Client: The residue that catches my eye on this target is a histidine in a helix, with both chains of the antibody gathered around it. The target is a response regulator of citrate/malate metabolism from Actinomycetes, possibly one domain of it, and the binder is an Fv. Here are the starting sequences.

Target: MQTAELVRDALHSADDDLSATECAASTGLSRVSARRYLEHFAESGTAEVRLKYGTAGRPERRYHWIGT
Starting Fv, heavy-chain and light-chain: VH: QVQLVQSGAEVKKPGASVKVSCKASGYTDTRYEDSWVRQAPGQGIEWMGWISDNSSRTNYAQKVQGRVTMTTDRSTSTAYMDLRSLRSDDTAVYYCARRLLRRSRSGGGGSFMQVWGQGTTVTVSS VL: DVVMTQSPLSLPVTLGQPASISCRSSQSSLNLLGAPSLNWFQQRPGQSPRRLIYKGDKRVSGVPDRFSGSGSGTDFTLKISRVEAEDVGFYYCMQRFKMRYTFGGGTKVEIK

The two are predicted to dock like this:
């Protein structure tokens, strides 16, 4: 199975959105690898990114399935 | 309030085809993905597949692979499910269900299969 | 393909008493951490299904808090803390995996 398909499956299966950490946990990939694929899908329009602001640090990037 | 309205009941012979439509009442400016499921008399729910609103992706259940074609017309917000080579065990109520693919405005995951059609009874008998 | 097994198939229950429905998935839970794809649907007599629970334990907006989901891995449970007359109907678990959906066989809840 191609790594891109694992990430696509995880993204599609998320009921709302997911972070790179959540995607990595779901797919068994490293966080860095999961983020690379998620950003690719965001760049291609298959996903959209929303920034979630918390009480600390930089905002969390959350990826939302759009499909193409 | 979006509602999905499906085409009327159908009676077919074995070997024929049926095409069920599913139209949103009202328009939406968001992306969506439509699933088709069916429920034989006295039986549970069986997923048949889903299609993206622009018809760019489909995914069919193995049991109906090769006999089903799903299409969509985004301009009318209508989805279609065409099932060919009908058999008596295709007798069922067919439902469409819509997943709205919107930016997270409410934050919840309540959009997946949130909107359902009323069902279309398809009877296949000789 | 994923197989979803529900038990019991029929669940007669007294009004006001709890009900518990089990669902087991043939798909390993090793890669479902943090984002379970497990859903629960209700189908009242003569009606289309509606979703009650997503991500295994989260209620859809408008679903009464007497409904709760739990479980992890391959084993999940839907509980109704106090069954009301309107809860009669069929309940289905459903898992999304590899962009495909699989429903369980269903559990009929009825008032005895």
């Amino acid at each position: 199975m191609q790594t891109a398909e694992l990430v696509r499956d995880a993204l599609h299966s998320a009921d709302d959105d997911l972070s790179a950490t959540e995607c990595a946990a779901s797919t068994g990939l490293s966080r860095v690898s999961a983020r690379r694929y998620l950003e690719h899908f965001a760049e291609s329009g298959t996903a959209e990114v929303r920034l979630k602001y918390g009480t600390a640090g930089r905002p969390e990037r959350r990826y939302h399935w759009i499909g193409t | 309030q979006v509602q999905l309205v499906q085409s009327g009941a159908e009676v077919k012979k074995p070997g024929a085809s049926v095409k069920v439509s599913c139209k949103a009442s009202g328009y939406t400016d968001t992306r969506y993905e439509d699933s088709w499921v069916r429920q034989a008399p006295g039986q549970g729910i069986e997923w048949m597949g889903w299609i993206s609103d622009n018809s760019s992706r489909t995914n069919y259940a193995q049991k109906v692979q090769g006999r089903v074609t799903m299409t969509t017309d985004r301009s009318t917000s209508t989805a279609y499910m065409d099932l060919r080579s009908l058999r008596s065990d295709d007798t069922a109520v067919y439902y469409c269900a819509r997943r709205l693919l919107r930016r997270s405005r409410s934050g919840g995951g309540g959009s997946f299969m949130q909107v359902w059609g009323q069902g279309t009874t398809v009877t296949v008998s000789s | 393909d994923v197989v979803m097994t529900q038990s019991p198939l029929s669940l007669p229950v007294t009004l006001g008493q709890p009900a518990s429905i089990s669902c087991r998935s043939s798909q390993s839970s090793l890669n479902l951490l943090g984002a379970p794809s497990l859903n629960w649907f209700q189908q009242r007599p003569g009606q289309s299904p509606r979703r009650l629970i997503y991500k295994g334990d989260k209620r859809v907006s408008g679903v009464p808090d007497r409904f709760s989901g739990s479980g992890s891995g391959t084993d999940f449970t839907l509980k109704i803390s106090r069954v009301e007359a309107e809860d009669v109907g069929f309940y289905y678990c459903m898992q999304r995996f590899k962009m495909r959906y699989t429903f369980g066989g269903g559990t009929k809840v009825e008032i005895k």

Numbering runs straight along each chain. What surrounds that histidine?

Consultant: It is the target's H12. In the starting model, heavy-chain E33 hydrogen-bonds to H12 and W65, heavy-chain W50 and light-chain M99 and Y101 lie against H12, and heavy-chain R99 bonds to its backbone. To one side is an acidic stretch, D15 to D17, faced by light-chain R51, K55 and R96. To the other is the strand and tail from W65 to T68, faced by the heavy-chain. All of this is computed: structures and effects alike come from a prediction model's view of the interface, and no experiment has confirmed them.

Client: Start in CDR-L1, with light-chain L32R. What does the leucine do?

Consultant: Very little; it only grazes the target's S26. The mutant is predicted to be level with the starting design, which stays the running best. R32 finds no steady partner. Heavy-chain F112 gains contact with S13 and D15, while heavy-chain R31 and S56 lose bonds to the target's backbone. Probably a residue with so little contact has little to lose.

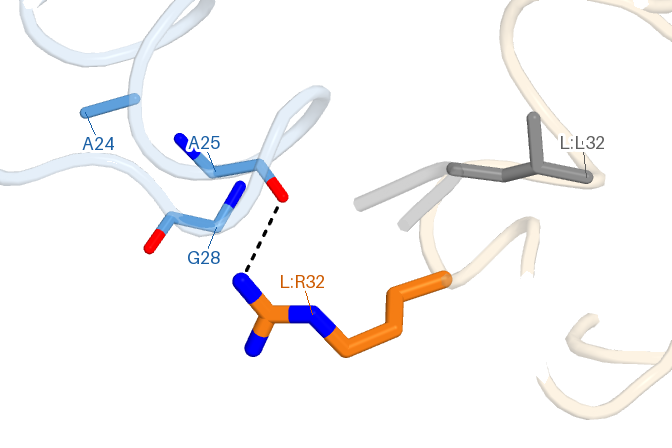
Light-chain L32R, with the old side chain in gray, the new one in orange and target residues A24, A25 and G28 in blue. In every panel, a dashed line is a polar contact in that particular model; the description keeps to bonds found in a majority of the models.

Client: Next, three edits together: heavy-chain S56R/G107N with light-chain S37E.

Consultant: S56, in CDR-H2, hydrogen-bonds through its side chain to the backbone of the target's T68. G107, in CDR-H3, has no steady contact, and S37, in CDR-L1, lightly meets S13. The prediction is a loss, and the running best is unchanged. The mutant's placement on the target is too uncertain for its new contacts to be read, so I can't say which edit is responsible.

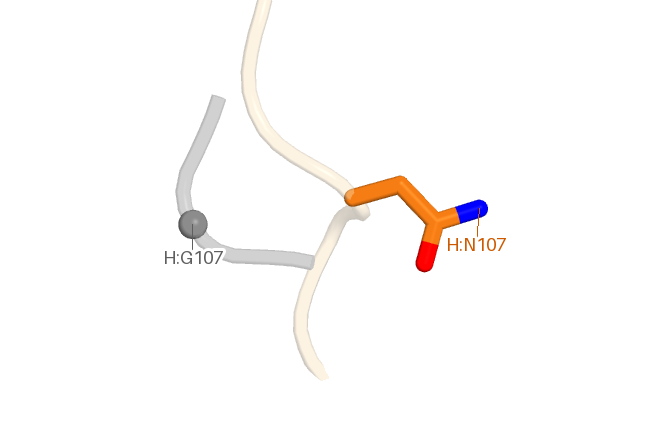
Heavy-chain G107N, laid onto the earlier design's pose, with no target residue close enough to be drawn.

Client: Now light-chain P36L, also in CDR-L1.

Consultant: P36 has no steady contact with the target. The edit brings a large predicted gain and becomes the running best. L36 now nestles against the target's A10, A14 and S26, and its neighbor L33 reaches D9 and A10. The likely reason is that a greasy side chain suits a helix face lined with small alanines.

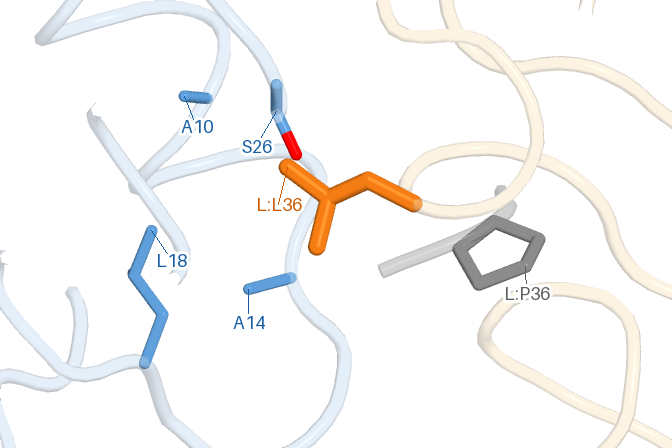
Light-chain P36L beside target residues A10, A14, L18 and S26.

Client: In CDR-L3, take light-chain R96K/K98Q. Both positions start out positively charged.

Consultant: R96 hydrogen-bonds to the backbone of H12 and lies against S13. K98 uses its own backbone to bond to D9. Together the edits give a predicted gain, so both are carried forward. K96 still sits on S13, without the bond to H12's backbone, and Q98 keeps the backbone bond to D9. These contacts don't explain the improvement, and the two edits can't be separated.

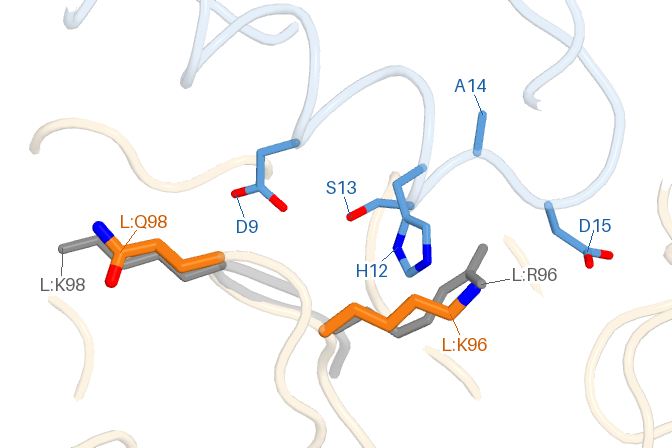
Light-chain R96K/K98Q near target residues D9, H12, S13, A14 and D15.

Client: What about heavy-chain R102Y/S104E with light-chain Y54S?

Consultant: In CDR-H3, R102 brushes the target's R50 and H64, and S104 brushes R50. Y54, a light-chain framework residue, lightly touches A14, D15 and D16. This mutant is a predicted loss and is dropped. Y102 rests on I66 and E104 bonds to R50 through its backbone, but S54 only grazes D15. Heavy-chain F112 also leaves D15, and light-chain K55 loses its bond to D17's backbone. Weaker cover of the acidic stretch may be the cost, though no single edit can be blamed.

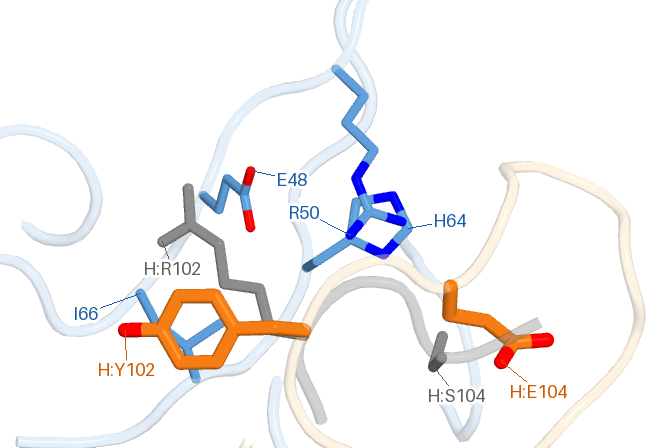
Heavy-chain R102Y/S104E near target residues E48, R50, H64 and I66.

Client: Back to position 36, with light-chain L36G/Q98P.

Consultant: In the running best, L36 covers A10, A14 and L18, while Q98 holds D9 through a backbone hydrogen bond. Here the model predicts a large loss, and neither edit is kept. G36 has no steady contact, and P98 touches D9 without that bond. Light-chain K96 gains a salt bridge with D15, which evidently doesn't compensate. Losing the greasy side chain, the backbone bond or both could be to blame.

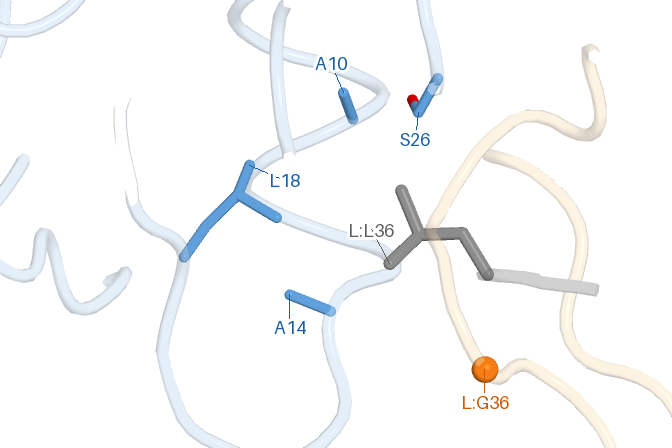
Light-chain L36G near target residues A10, A14, L18 and S26.

Client: And light-chain L36F, which keeps the position greasy but makes it aromatic?

Consultant: The leucine being replaced still lies on A10, A14 and L18. Phenylalanine is a predicted loss, so L36 stays in the running best. F36 meets A10, S13, A14 and S26 but no longer L18, and heavy-chain F112 gives up its contacts with D15. Since this edit stands alone, the result does belong to position 36; a bulky, flat ring probably fits this surface less well than leucine.

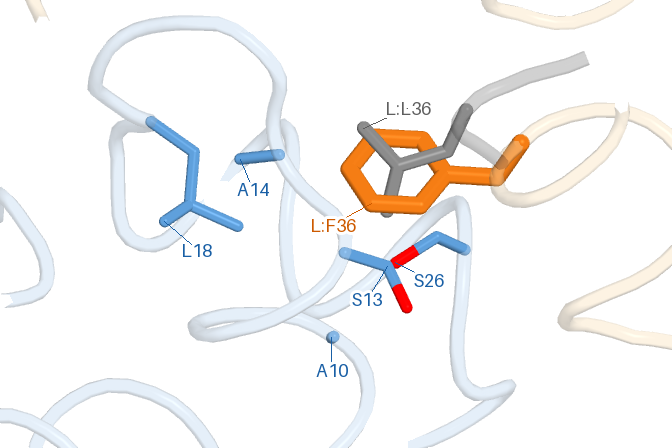
Light-chain L36F near target residues A10, S13, A14, L18 and S26.

Client: Over to CDR-H2: heavy-chain S52N.

Consultant: S52 makes no steady contact. The asparagine gives a predicted gain and joins the running best. Its side chain hydrogen-bonds to the backbone of I66. Nearby, heavy-chain N54 bonds to the backbone of G67 and R57 to that of T68, and S55 settles on T68, while heavy-chain R99 drops a bond to H12. Asparagine's longer polar side chain plausibly reaches backbone that serine could not.

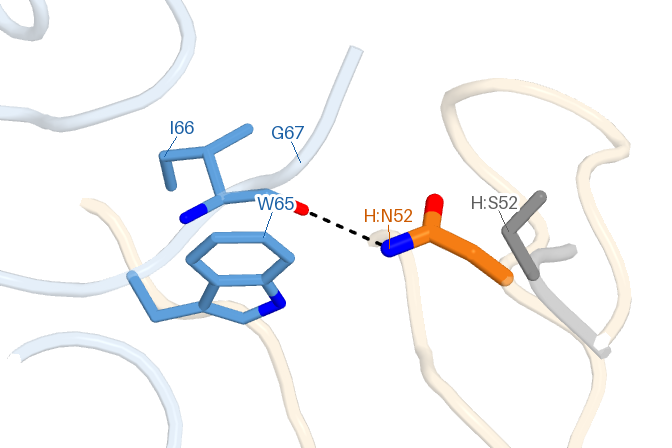
Heavy-chain S52N near target residues W65, I66 and G67.

Client: Light-chain M99 is close to our histidine. How does M99F do?

Consultant: M99, in CDR-L3, lies across R8, H12 and W65 and makes a backbone hydrogen bond to D9. Swapping it is a predicted loss, and methionine stays. F99 touches the same three residues plus D9, but the backbone bond is gone. More surface contact doesn't help here; perhaps the stiffer ring suits the spot less than flexible methionine.

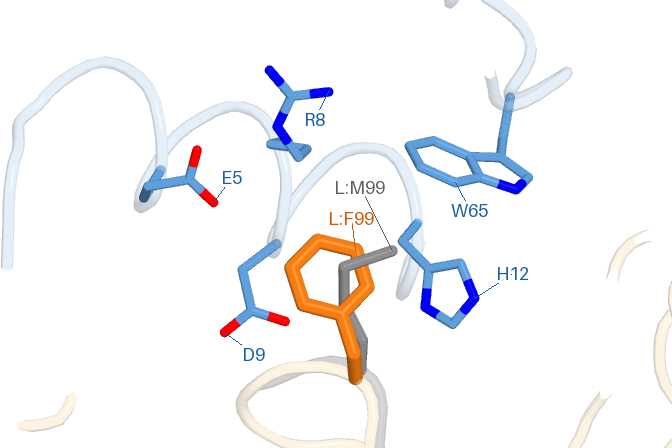
Light-chain M99F near target residues E5, R8, D9, H12 and W65.

Client: Let me retry light-chain L32R, now on the running best.

Consultant: L32 has a firmer contact this time, against the target's L6. Even so, the model sees no real difference, and the leucine stays. R32 skims S26, T27 and G28 instead, while neighboring L33 lets go of S26. One modest contact seems to be exchanged for another.

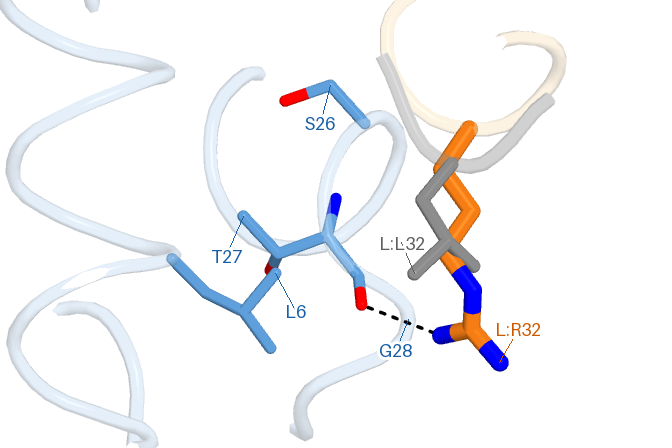
Light-chain L32R near target residues L6, S26, T27 and G28.

Client: In CDR-H3, what does heavy-chain L101Y do? Tyrosine could add a polar contact.

Consultant: L101 sits on W65 and I66. Tyrosine does hydrogen-bond to W65 while still covering both residues, yet the prediction is a loss and the edit is not kept. Heavy-chain E33 loses its bond to W65, N52 its bond to I66's backbone and N54 its bond to G67's backbone. The new bond probably costs more than it brings.

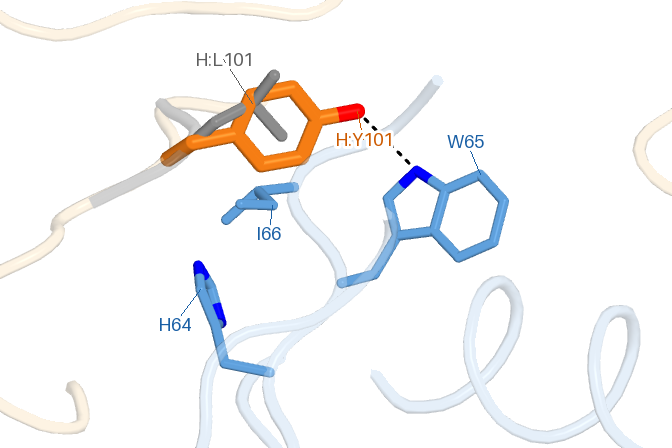
Heavy-chain L101Y near target residues H64, W65 and I66.

Client: Then light-chain L32R/G56A, pairing CDR-L1 with CDR-L2.

Consultant: L32 again leans on L6, and G56 touches nothing steadily. The pair comes out even with the running best, which stands. R32 now lies on S26, T27 and G28, but A56 is as idle as the glycine was. Light-chain L36 loses L18, and heavy-chain F112 loses a backbone bond to D15, so gains and losses may simply cancel.

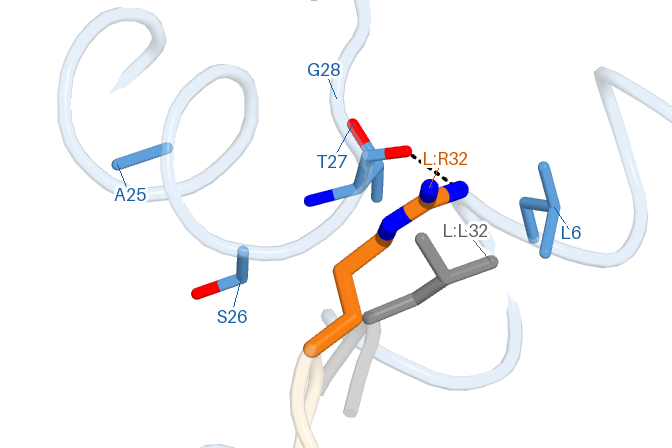
Light-chain L32R near target residues L6, A25, S26, T27 and G28.

Client: Heavy-chain S104K, in CDR-H3?

Consultant: S104 merely skirts the target's R50. With lysine there, the predicted effect is nil, and serine remains. K104 has no steady contact, as might be expected of a positive side chain beside an arginine. Heavy-chain R102 picks up a salt bridge with E48, while light-chain L33 loses S26.

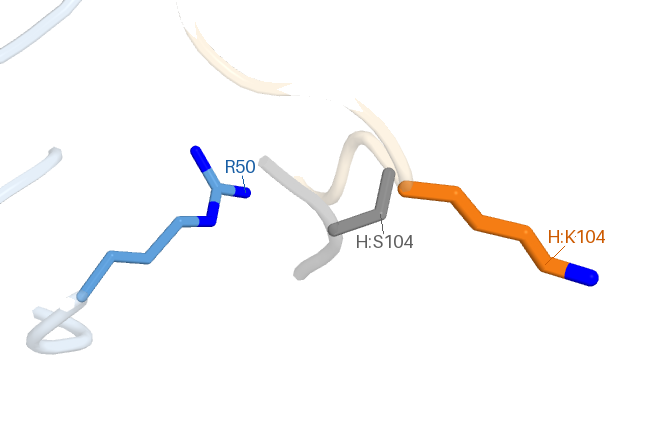
Heavy-chain S104K near target residue R50.

Client: Three edits in CDR-L1 now: light-chain L30Y/L32R/S37G.

Consultant: L30 has no steady contact, L32 rests on L6, and S37 lightly touches S13. Together they yield a predicted gain, and all three enter the running best. Y30 still has no steady contact, R32 skims S26, T27 and G28, and G37 touches S13 as lightly as before. L36 adds S13, while heavy-chain L101 leaves W65. Those contacts hardly account for the gain. L32R made no difference by itself, so the benefit may lie in L30Y, S37G or the combination.

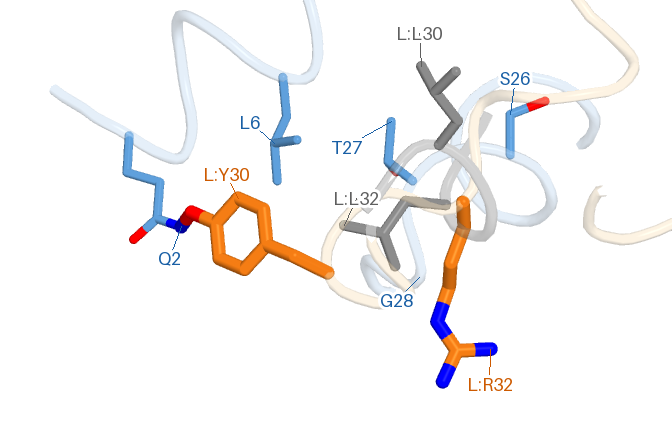
Light-chain L30Y/L32R near target residues Q2, L6, S26, T27 and G28.

Client: Does heavy-chain L101Y fare any differently on this new background?

Consultant: The leucine now touches only I66, so tyrosine has more to add. It is still a predicted loss, and L101 stays. Y101 covers W65 and I66 and bonds to W65, as before. Again E33 loses W65 and N52 loses the backbone of I66; this time heavy-chain W50 also leaves H12. The likely cost, once more, is disturbance to the heavy-chain residues nearby.

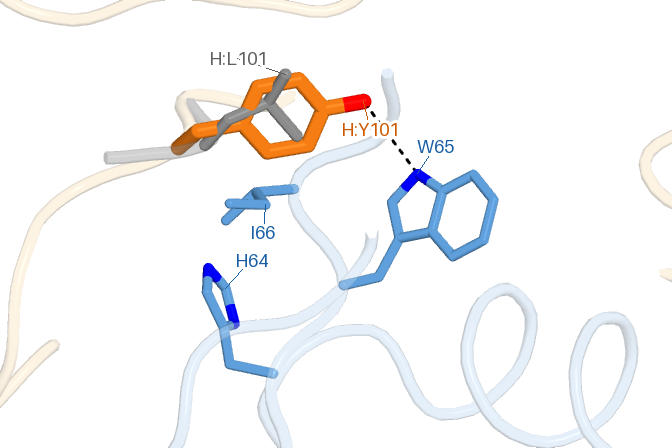
Heavy-chain L101Y on the newer background, near target residues H64, W65 and I66.

Client: Light-chain K58N/M99F next.

Consultant: K58, in CDR-L2, has no steady contact, and M99 covers R8, H12 and W65. The mutant is a predicted loss and goes no further. N58 is just as idle, and F99 touches R8, D9, H12 and W65. Light-chain Y101 gains a hydrogen bond to H12, but heavy-chain E33 loses W65 and L36 loses L18. M99F was unfavorable by itself, so it is the likelier culprit, though the pair doesn't prove it.

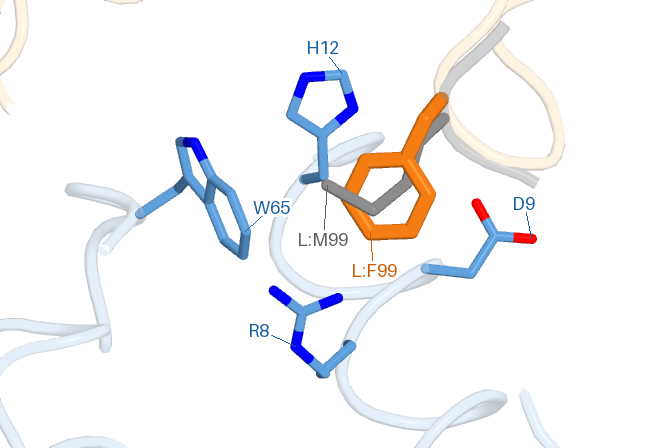
Light-chain M99F near target residues R8, D9, H12 and W65.

Client: Heavy-chain N54D/F112A removes two side chains that seem busy.

Consultant: They are: N54, in CDR-H2, rests on I66 and hydrogen-bonds to the backbone of G67, and F112, in CDR-H3, lies on D15. Yet the model predicts no change, and the running best holds. D54 has no steady contact, and A112 only skims D15 and D16. Heavy-chain L101 regains W65 and light-chain R51 settles on D15, which may offset what is lost.

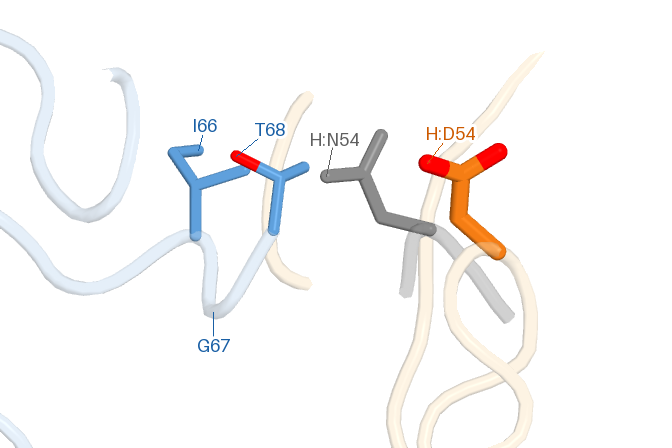
Heavy-chain N54D near target residues I66, G67 and T68.

Client: And heavy-chain E33I, right at the histidine?

Consultant: E33, in CDR-H1, hydrogen-bonds to both H12 and W65. Replacing it is a large predicted loss, so glutamate stays. I33 still touches H12, but the whole pose shifts: heavy-chain W50 moves from H12 to D9, N52 bonds to D9 and H12 instead of I66's backbone, and N54 loses G67. Isoleucine can't hydrogen-bond through its side chain, which is probably why the old arrangement gives way.

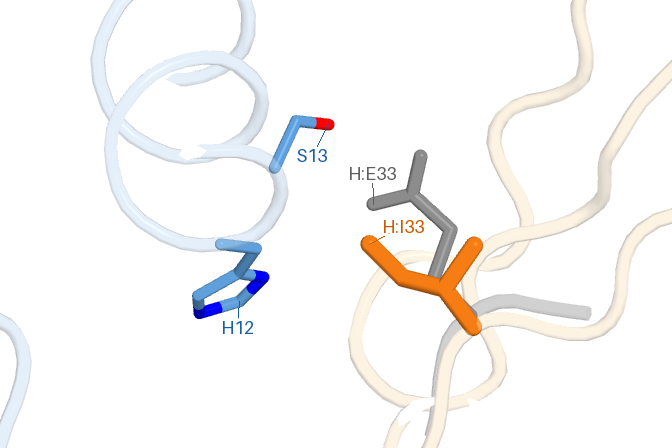
Heavy-chain E33I, with the old binder laid onto the new pose, near target residues H12 and S13.

Client: So which design finishes best?

Consultant: The one carrying heavy-chain S52N and light-chain L30Y/L32R/P36L/S37G/R96K/K98Q, a large predicted gain over the start.

Final Fv, heavy-chain and light-chain: VH: QVQLVQSGAEVKKPGASVKVSCKASGYTDTRYEDSWVRQAPGQGIEWMGWINDNSSRTNYAQKVQGRVTMTTDRSTSTAYMDLRSLRSDDTAVYYCARRLLRRSRSGGGGSFMQVWGQGTTVTVSS VL: DVVMTQSPLSLPVTLGQPASISCRSSQSSYNRLGALGLNWFQQRPGQSPRRLIYKGDKRVSGVPDRFSGSGSGTDFTLKISRVEAEDVGFYYCMQKFQMRYTFGGGTKVEIK

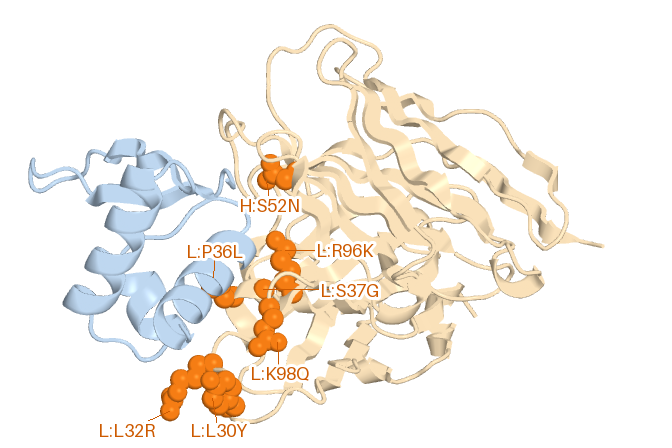
The whole final complex, with the target in pale blue, the binder in pale orange and the side chains that differ from the start as orange spheres.

Client: What, then, does this target want from a binder?

Consultant: Around H12 and W65, the predictions favor a hydrogen-bonding acid at heavy-chain 33 and flexible methionine at light-chain 99, not isoleucine or phenylalanine. Heavy-chain W50 and light-chain Y101 add aromatic cover on H12, though neither was varied. Against A10, A14 and L18, light-chain 36 wants leucine: proline and phenylalanine did worse, and glycine fell far behind, though alongside Q98P.

Along I66 to T68, the predictions favor small polar side chains that reach backbone, with N52 the clearest case. N54 joins in, but losing it together with F112 cost nothing overall. Leucine at heavy-chain 101 beats tyrosine on two backgrounds, even though tyrosine gains a bond.

Facing D15 to D17, light-chain R51 and K55 supply suitable positive charge, though they too went untested. Lysine at light-chain 96 and glutamine at 98 are favored only as a pair, and light-chain 32 tolerates leucine or arginine. The main thing to avoid is judging an edit by its own new contact: several gained one while neighboring contacts slipped, and the prediction worsened.